Target, NADH-quinone oxidoreductase subunit C from a Marinimicrobia bacterium: MTSKEIKKTLDRQFPGSVIENVDFAERQVELKPDQWLEIATFLKNDPGLSFDQLECVTGIDTGEDGPLQSRYNLHSMEHRHKIEVVISLDRSNPKVASIEQVWRVGDWFERETYDMFGIIYEGHRDLRRILCPEDWEGWPLRKDYETQETYHGIVVSKIKEEEWE

Starting antibody Fv, with heavy chain (HC) and light chain (LC) each numbered sequentially: VH: EVQLQQSGGELAKPGASVKMSCKSSGYTFTVYQMHWAKQAAGAGLEWIGYILPGVDRIAYNAAFKGKATLAADKSSSTAYMAAAALTSEDSAVYYCARDLQGGGLYWGQGTTLTVSS VL: DVLMTQAPLTLPVSLGDQASISCRSSQALVYYSGTIFLEWYLQKPGQSPALLIYKVSNRASGVPDRFSGSGSGTDFTLKISRVEAEDLGVYYCFQDGEDTSTFGGGTKLEIK

All structures and binding outcomes here are computed rather than measured.

## Round 1

With LC Y32W + F37S, the binder ends up with far worse predicted binding than the starting design, which remains the reference. In CDR-L1, Tyr32 rests against target Arg104 and Phe37 against target Arg125, and aromatic faces suit arginine's flat side chain. The variant yields no reliable pose, and neither substitution can be blamed individually.

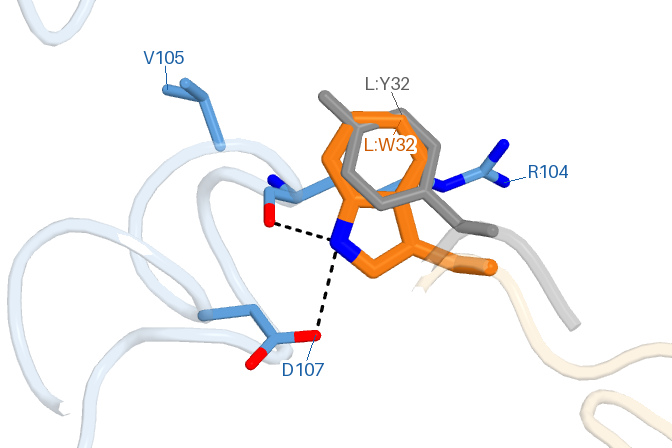
LC Y32W near target Arg104, Val105 and Asp107, with the old side chain gray, the new one orange and target residues blue. Throughout, dashed lines are the polar contacts of just the one model drawn; a bond that most other predictions lack is treated as absent in the text.

## Round 2

It would seem that LC Y31R + Y32S leaves predicted affinity about where it was, so the reference stays. Position 31 trades a hydrogen bond to target Arg104 for a positive charge near target Arg125, and Ser32 hardly reaches Arg104. New contacts may compensate: LC Thr35 hydrogen-bonds to target Arg128, and LC Phe37 meets target Asp126.

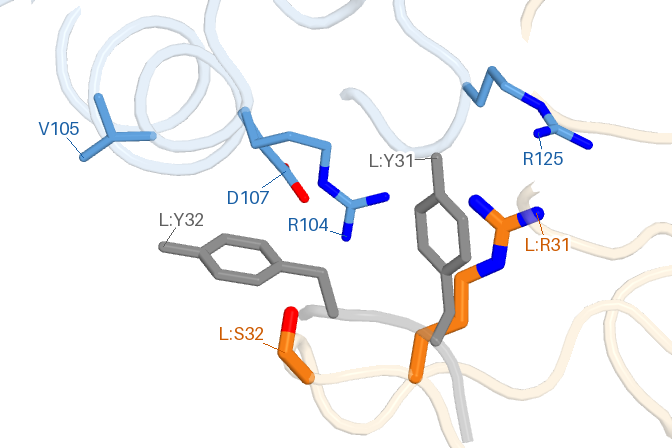
LC Y31R + Y32S with target Arg104, Asp107 and Arg125.

## Round 3

Introducing HC G54F is predicted to lower binding sharply, and it is dropped. Gly54 in CDR-H2 only grazes Glu38 on a target helix. The variant cannot be placed with confidence; perhaps the ring lacks room, or the loop needs glycine's backbone freedom.

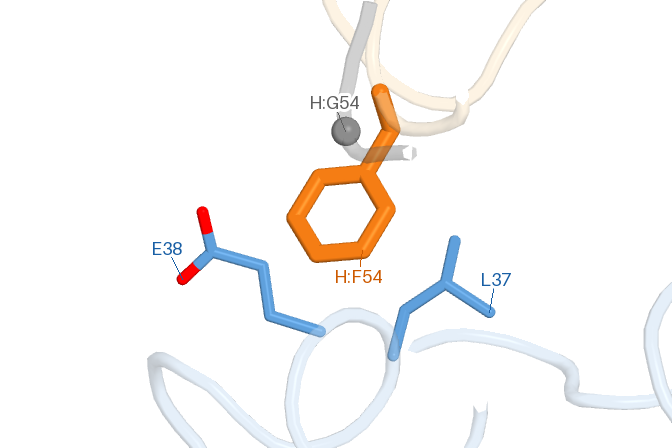
HC G54F with target Leu37 and Glu38.

## Round 4

LC Y32R presumably puts the binder on par with the reference in modelled binding, and is not kept. Arg32 lies against target Arg104 as tyrosine did, despite their like charges, while HC Gln33 loses its hydrogen bond to target Gln101. Position 32 apparently does not require a ring.

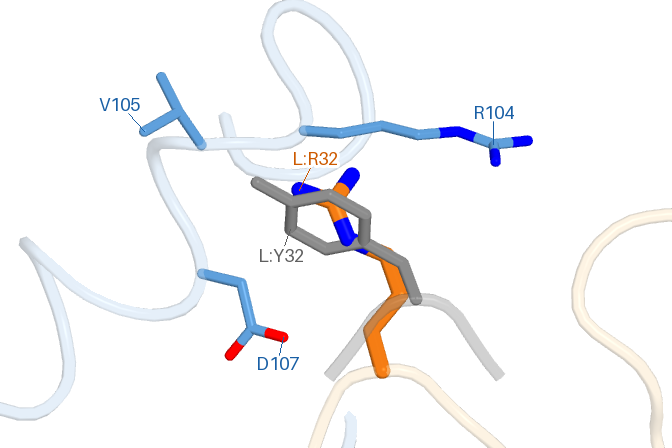
LC Y32R with target Arg104, Val105 and Asp107.

## Round 5

For HC T28K + G54F, predicted binding deteriorates greatly, and the reference holds. Thr28 in CDR-H1 hydrogen-bonds to target Glu122, a plausible partner for lysine too, but no dependable pose emerges. G54F alone was already very damaging, so this says little about Lys28.

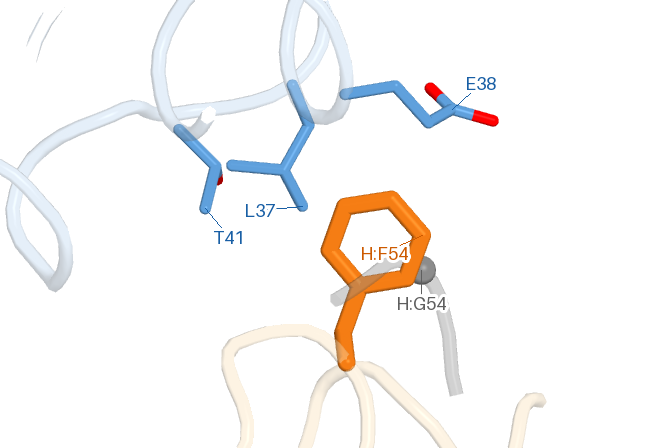
HC G54F with target Leu37, Glu38 and Thr41.

## Round 6

The HC Q33E variant is computed to bind far more weakly than the reference and is discarded. Gln33 in CDR-H1 hydrogen-bonds to Gln101 on a target loop. Glutamate keeps the shape but cannot donate a hydrogen bond, and its charge is costly to bury. Either could explain why the pose becomes uncertain.

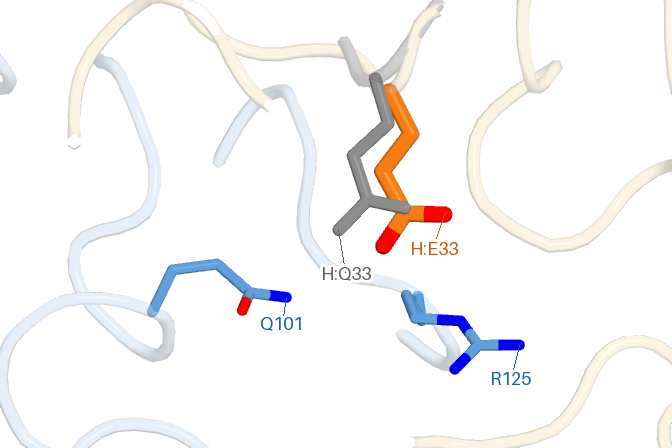
HC Q33E with target Gln101 and Arg125.

## Round 7

With HC Q101F, predicted binding ends up much worse, leaving the reference in place. This CDR-H3 glutamine hydrogen-bonds to the backbone of target Tyr121, Gly123 and His124. A phenyl ring cannot satisfy those polar groups, which probably accounts for the lack of a credible pose.

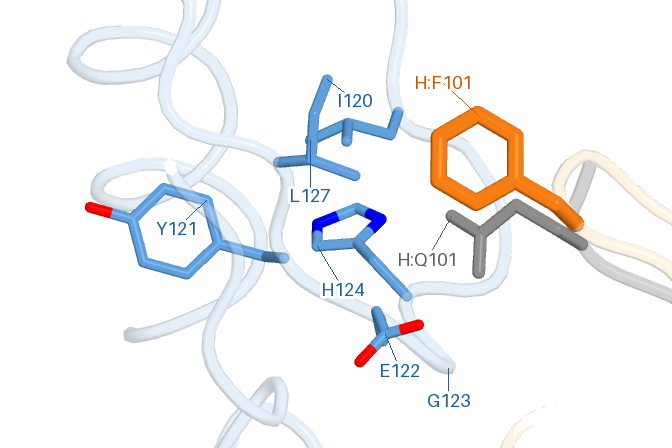
HC Q101F with target Tyr121, Gly123 and His124.

## Round 8

LC Y32F + E98R appears to leave predicted affinity far lower, and is set aside. Both original residues engage target Arg104, Tyr32 by packing and Glu98 in CDR-L3 by a salt bridge. The variant has no trustworthy pose. Charge reversal is the likelier cause, since position 32 has accepted larger changes, but it is not tested alone.

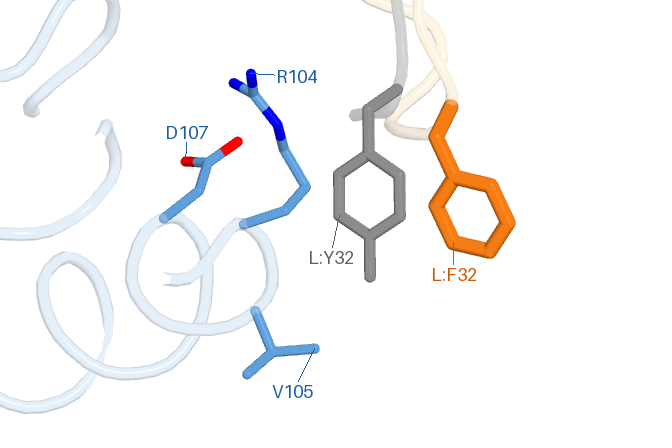
LC Y32F, laid onto the earlier design's pose, with target Arg104, Val105 and Asp107.

## Round 9

Introducing HC V55A is expected to raise binding, and this design becomes the reference. Val55 in CDR-H2 sits against Leu37 and Thr41 on a target helix. Alanine keeps only the Leu37 contact, but HC Leu52 now reaches Leu37 too. Removing valine's branch may let the loop settle more comfortably.

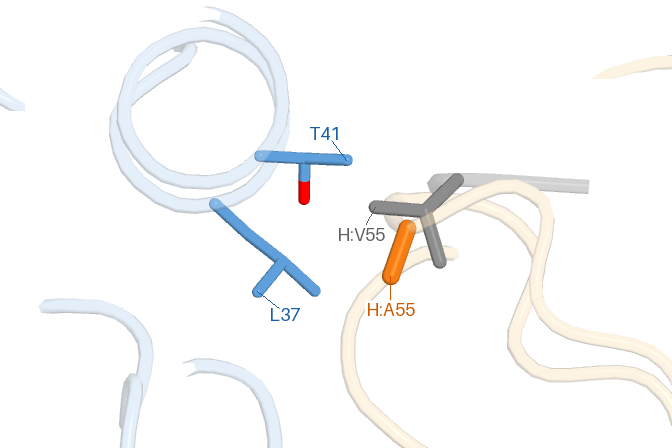
HC V55A with target Leu37 and Thr41.

## Round 10

HC Q33E + LC D96N makes the binder far inferior to the reference in predicted binding, and is rejected. Gln33 hydrogen-bonds to target Gln101, while Asp96 in CDR-L3 forms a salt bridge with target Arg125 that neutral asparagine cannot make. The pose is unreliable, as with Q33E alone, so the cost of D96N is unknown.

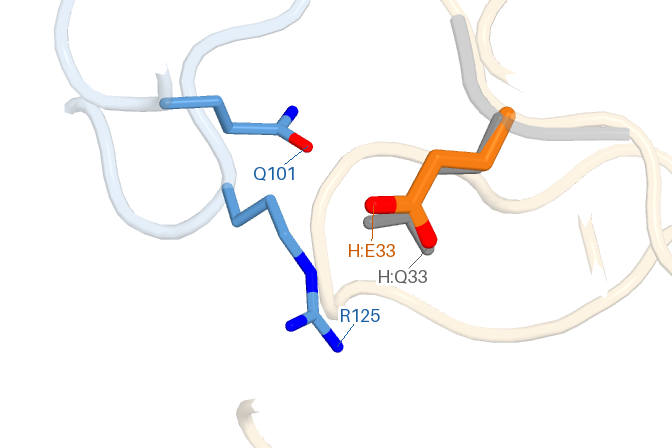
HC Q33E, laid onto the earlier design's pose, with target Gln101 and Arg125.

## Round 11

For HC A55G + LC Y32M, modelled binding persists roughly unchanged, and the Ala55 reference stands. Gly55 only brushes target Leu37 and Thr41. Met32 retains contact with target Arg104 and adds Val105, but gives up tyrosine's packing and hydrogen bond with Asp107. LC Tyr31 gains a hydrogen bond to target Glu100, while HC Arg57 nears the like-charged target Arg104. Gains and losses may cancel.

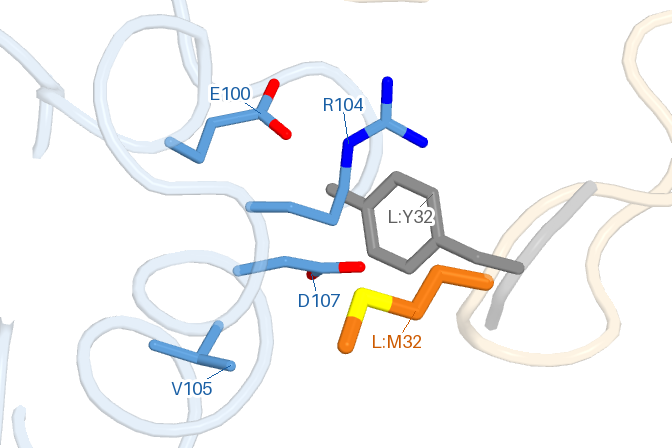
LC Y32M with target Glu100, Arg104, Val105 and Asp107.

## Round 12

The HC L52F variant has weaker predicted binding than the reference and is not retained. Phe52 in CDR-H2 touches target Leu37 and Gln101, as leucine did, but its neighbors rearrange. HC Ala55 loses target Leu37, HC Val31 exchanges target Ala97 for Gly123, and HC Arg57 approaches target Arg104. LC Tyr32 picks up target Val105, yet the ring seems to disturb more than it adds.

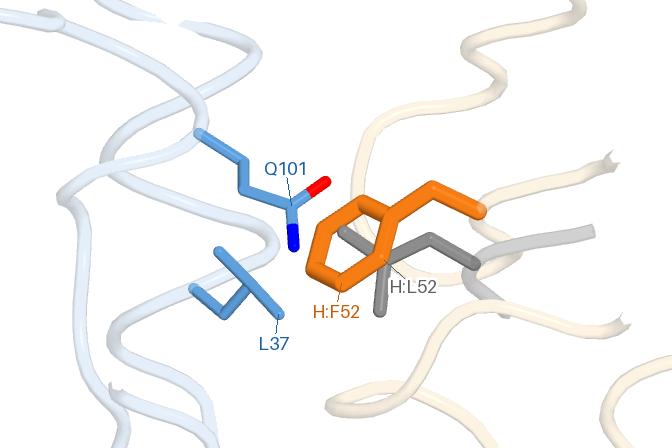
HC L52F with target Leu37 and Gln101.

## Round 13

With HC A55M + G102I, the binder ends up binding better by prediction and becomes the reference. Where alanine reaches only target Leu37, flexible Met55 spans Leu37, Thr41, Gln101 and Val102. In CDR-H3, Gly102 skims target Arg125, whereas Ile102 makes no lasting contact. HC Gln101 also gains a hydrogen bond to the backbone of target Gly123. The contacts point to methionine, though this round does not separate the substitutions.

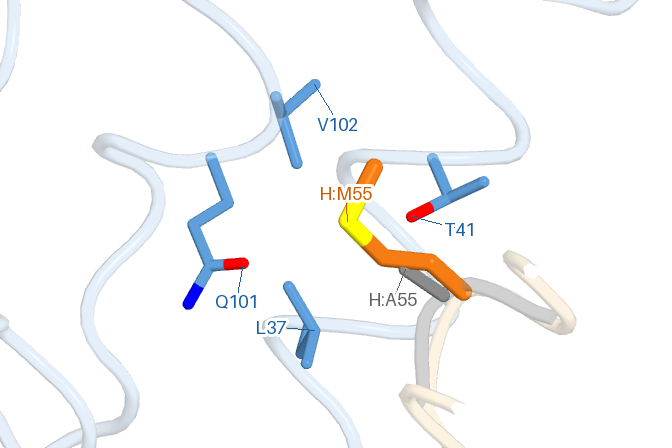
HC A55M with target Leu37, Thr41, Gln101 and Val102.

## Round 14

It would seem that LC E98D leaves computed affinity about level, so Glu98 stays. The shorter aspartate preserves the salt bridge to target Arg104, suggesting that charge matters more than reach here.

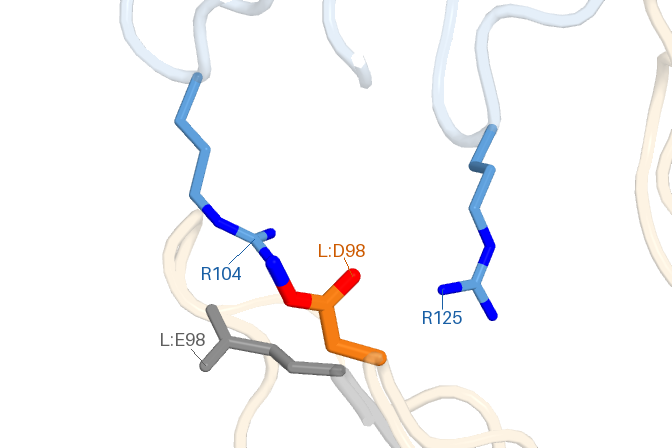
LC E98D with target Arg104 and Arg125.

## Round 15

Introducing HC R57H is predicted to lower binding greatly, and the reference is unchanged. Arg57 in CDR-H2 hydrogen-bonds to the backbone of target Gln101. Histidine holds no steady contact and the binder shifts position, so arginine's long reach may help anchor the pose.

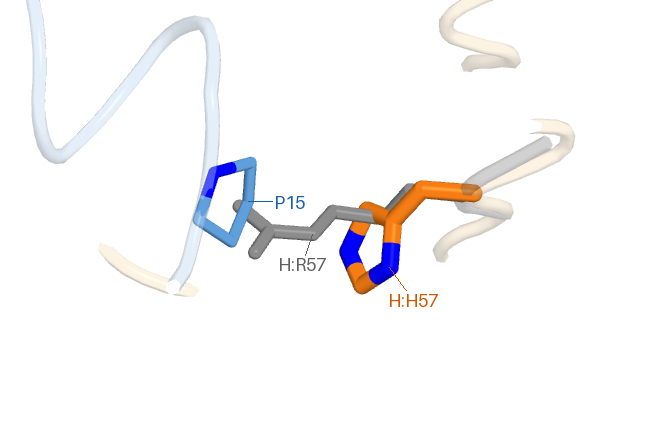
HC R57H, with the old binder laid onto the new pose, near target Pro15.

## Round 16

HC V31L + LC G97K presumably makes the binder inferior to the reference in modelled binding, and is not carried forward. Leu31 in CDR-H1 keeps valine's contacts with target Ala97 and Glu122 and adds Leu37. Gly97 in CDR-L3 lightly touches target Arg125, while Lys97 finds no stable partner. Hydrogen bonds appear from HC Thr28 to target Glu122 and from LC Tyr31 to target Glu100. The contacts do not explain the decline.

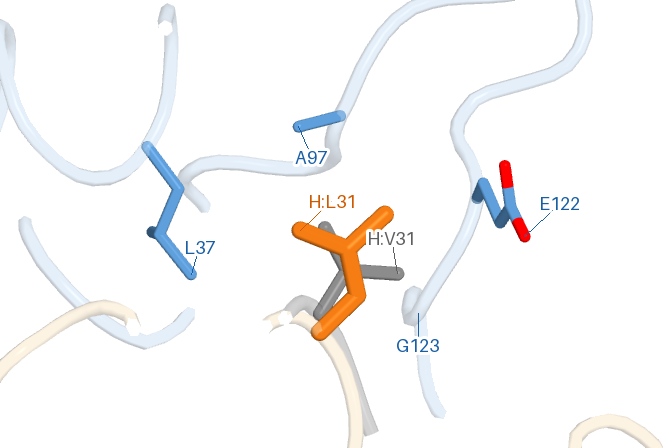
HC V31L with target Leu37, Ala97, Glu122 and Gly123.

## Round 17

For HC Q33R + I102G, predicted binding improves, and this design becomes the reference. Arg33 keeps the hydrogen bond to target Gln101, although its charge lies near target Arg125. Position 102 returns to glycine, with no consistent target contact before or after. The contacts offer no clear reason for the gain, and neither substitution is isolated.

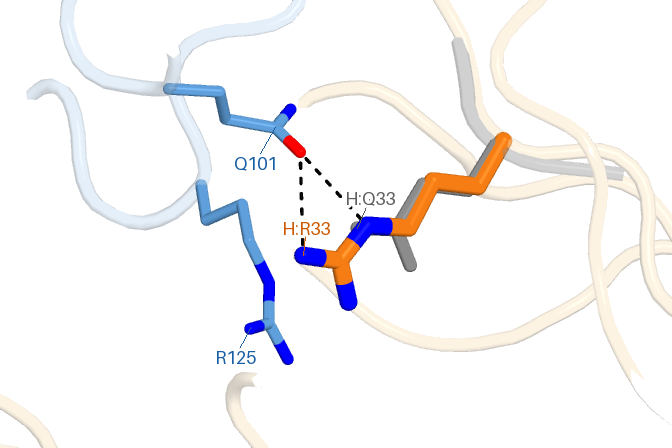
HC Q33R with target Gln101 and Arg125.

## Final design

The best design carries HC Q33R + V55M relative to the start. It is predicted to bind far better than the starting Fv, with a confidently modelled interface.

Sequence: VH: EVQLQQSGGELAKPGASVKMSCKSSGYTFTVYRMHWAKQAAGAGLEWIGYILPGMDRIAYNAAFKGKATLAADKSSSTAYMAAAALTSEDSAVYYCARDLQGGGLYWGQGTTLTVSS VL: DVLMTQAPLTLPVSLGDQASISCRSSQALVYYSGTIFLEWYLQKPGQSPALLIYKVSNRASGVPDRFSGSGSGTDFTLKISRVEAEDLGVYYCFQDGEDTSTFGGGTKLEIK

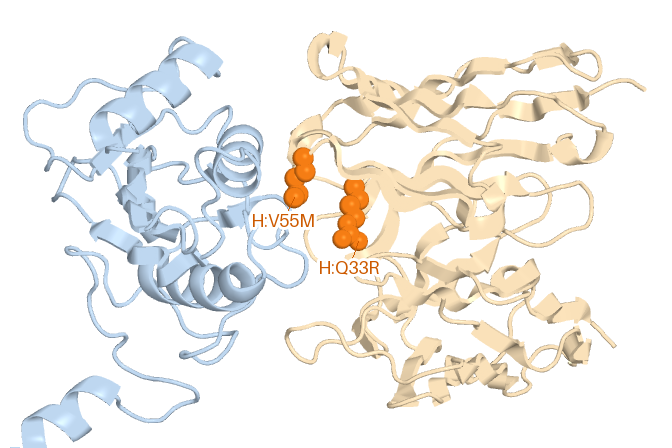
The final complex, with the target pale blue, the binder pale orange and side chains that differ from the start as orange spheres.

## What the target wants

The predictions favor hydrogen-bond donors facing the target's loops: glutamine at HC 101 for the backbone of Tyr121, Gly123 and His124, arginine at HC 57 for the backbone of Gln101, and arginine or glutamine at HC 33 for Gln101. Near target Leu37, they favor leucine at HC 52 and an unbranched nonpolar residue at HC 55, with methionine in the best design. HC Val31 and Tyr32 cover target Ala97, Glu122 and Gly123.

In the models, the LC supplies complementary charges: Asp96 for target Arg125, either acid at 98 for Arg104, and Lys55 for Asp126. LC Tyr31 and Phe37 lie against target Arg125, while LC 32 accepts varied side chains.

The predictions disfavor phenylalanine at HC 52, 54 or 101, glutamate at HC 33 and histidine at HC 57. LC Y32W + F37S, LC Y32F + E98R and HC V31L + LC G97K also fare poorly, though only the pairs were evaluated.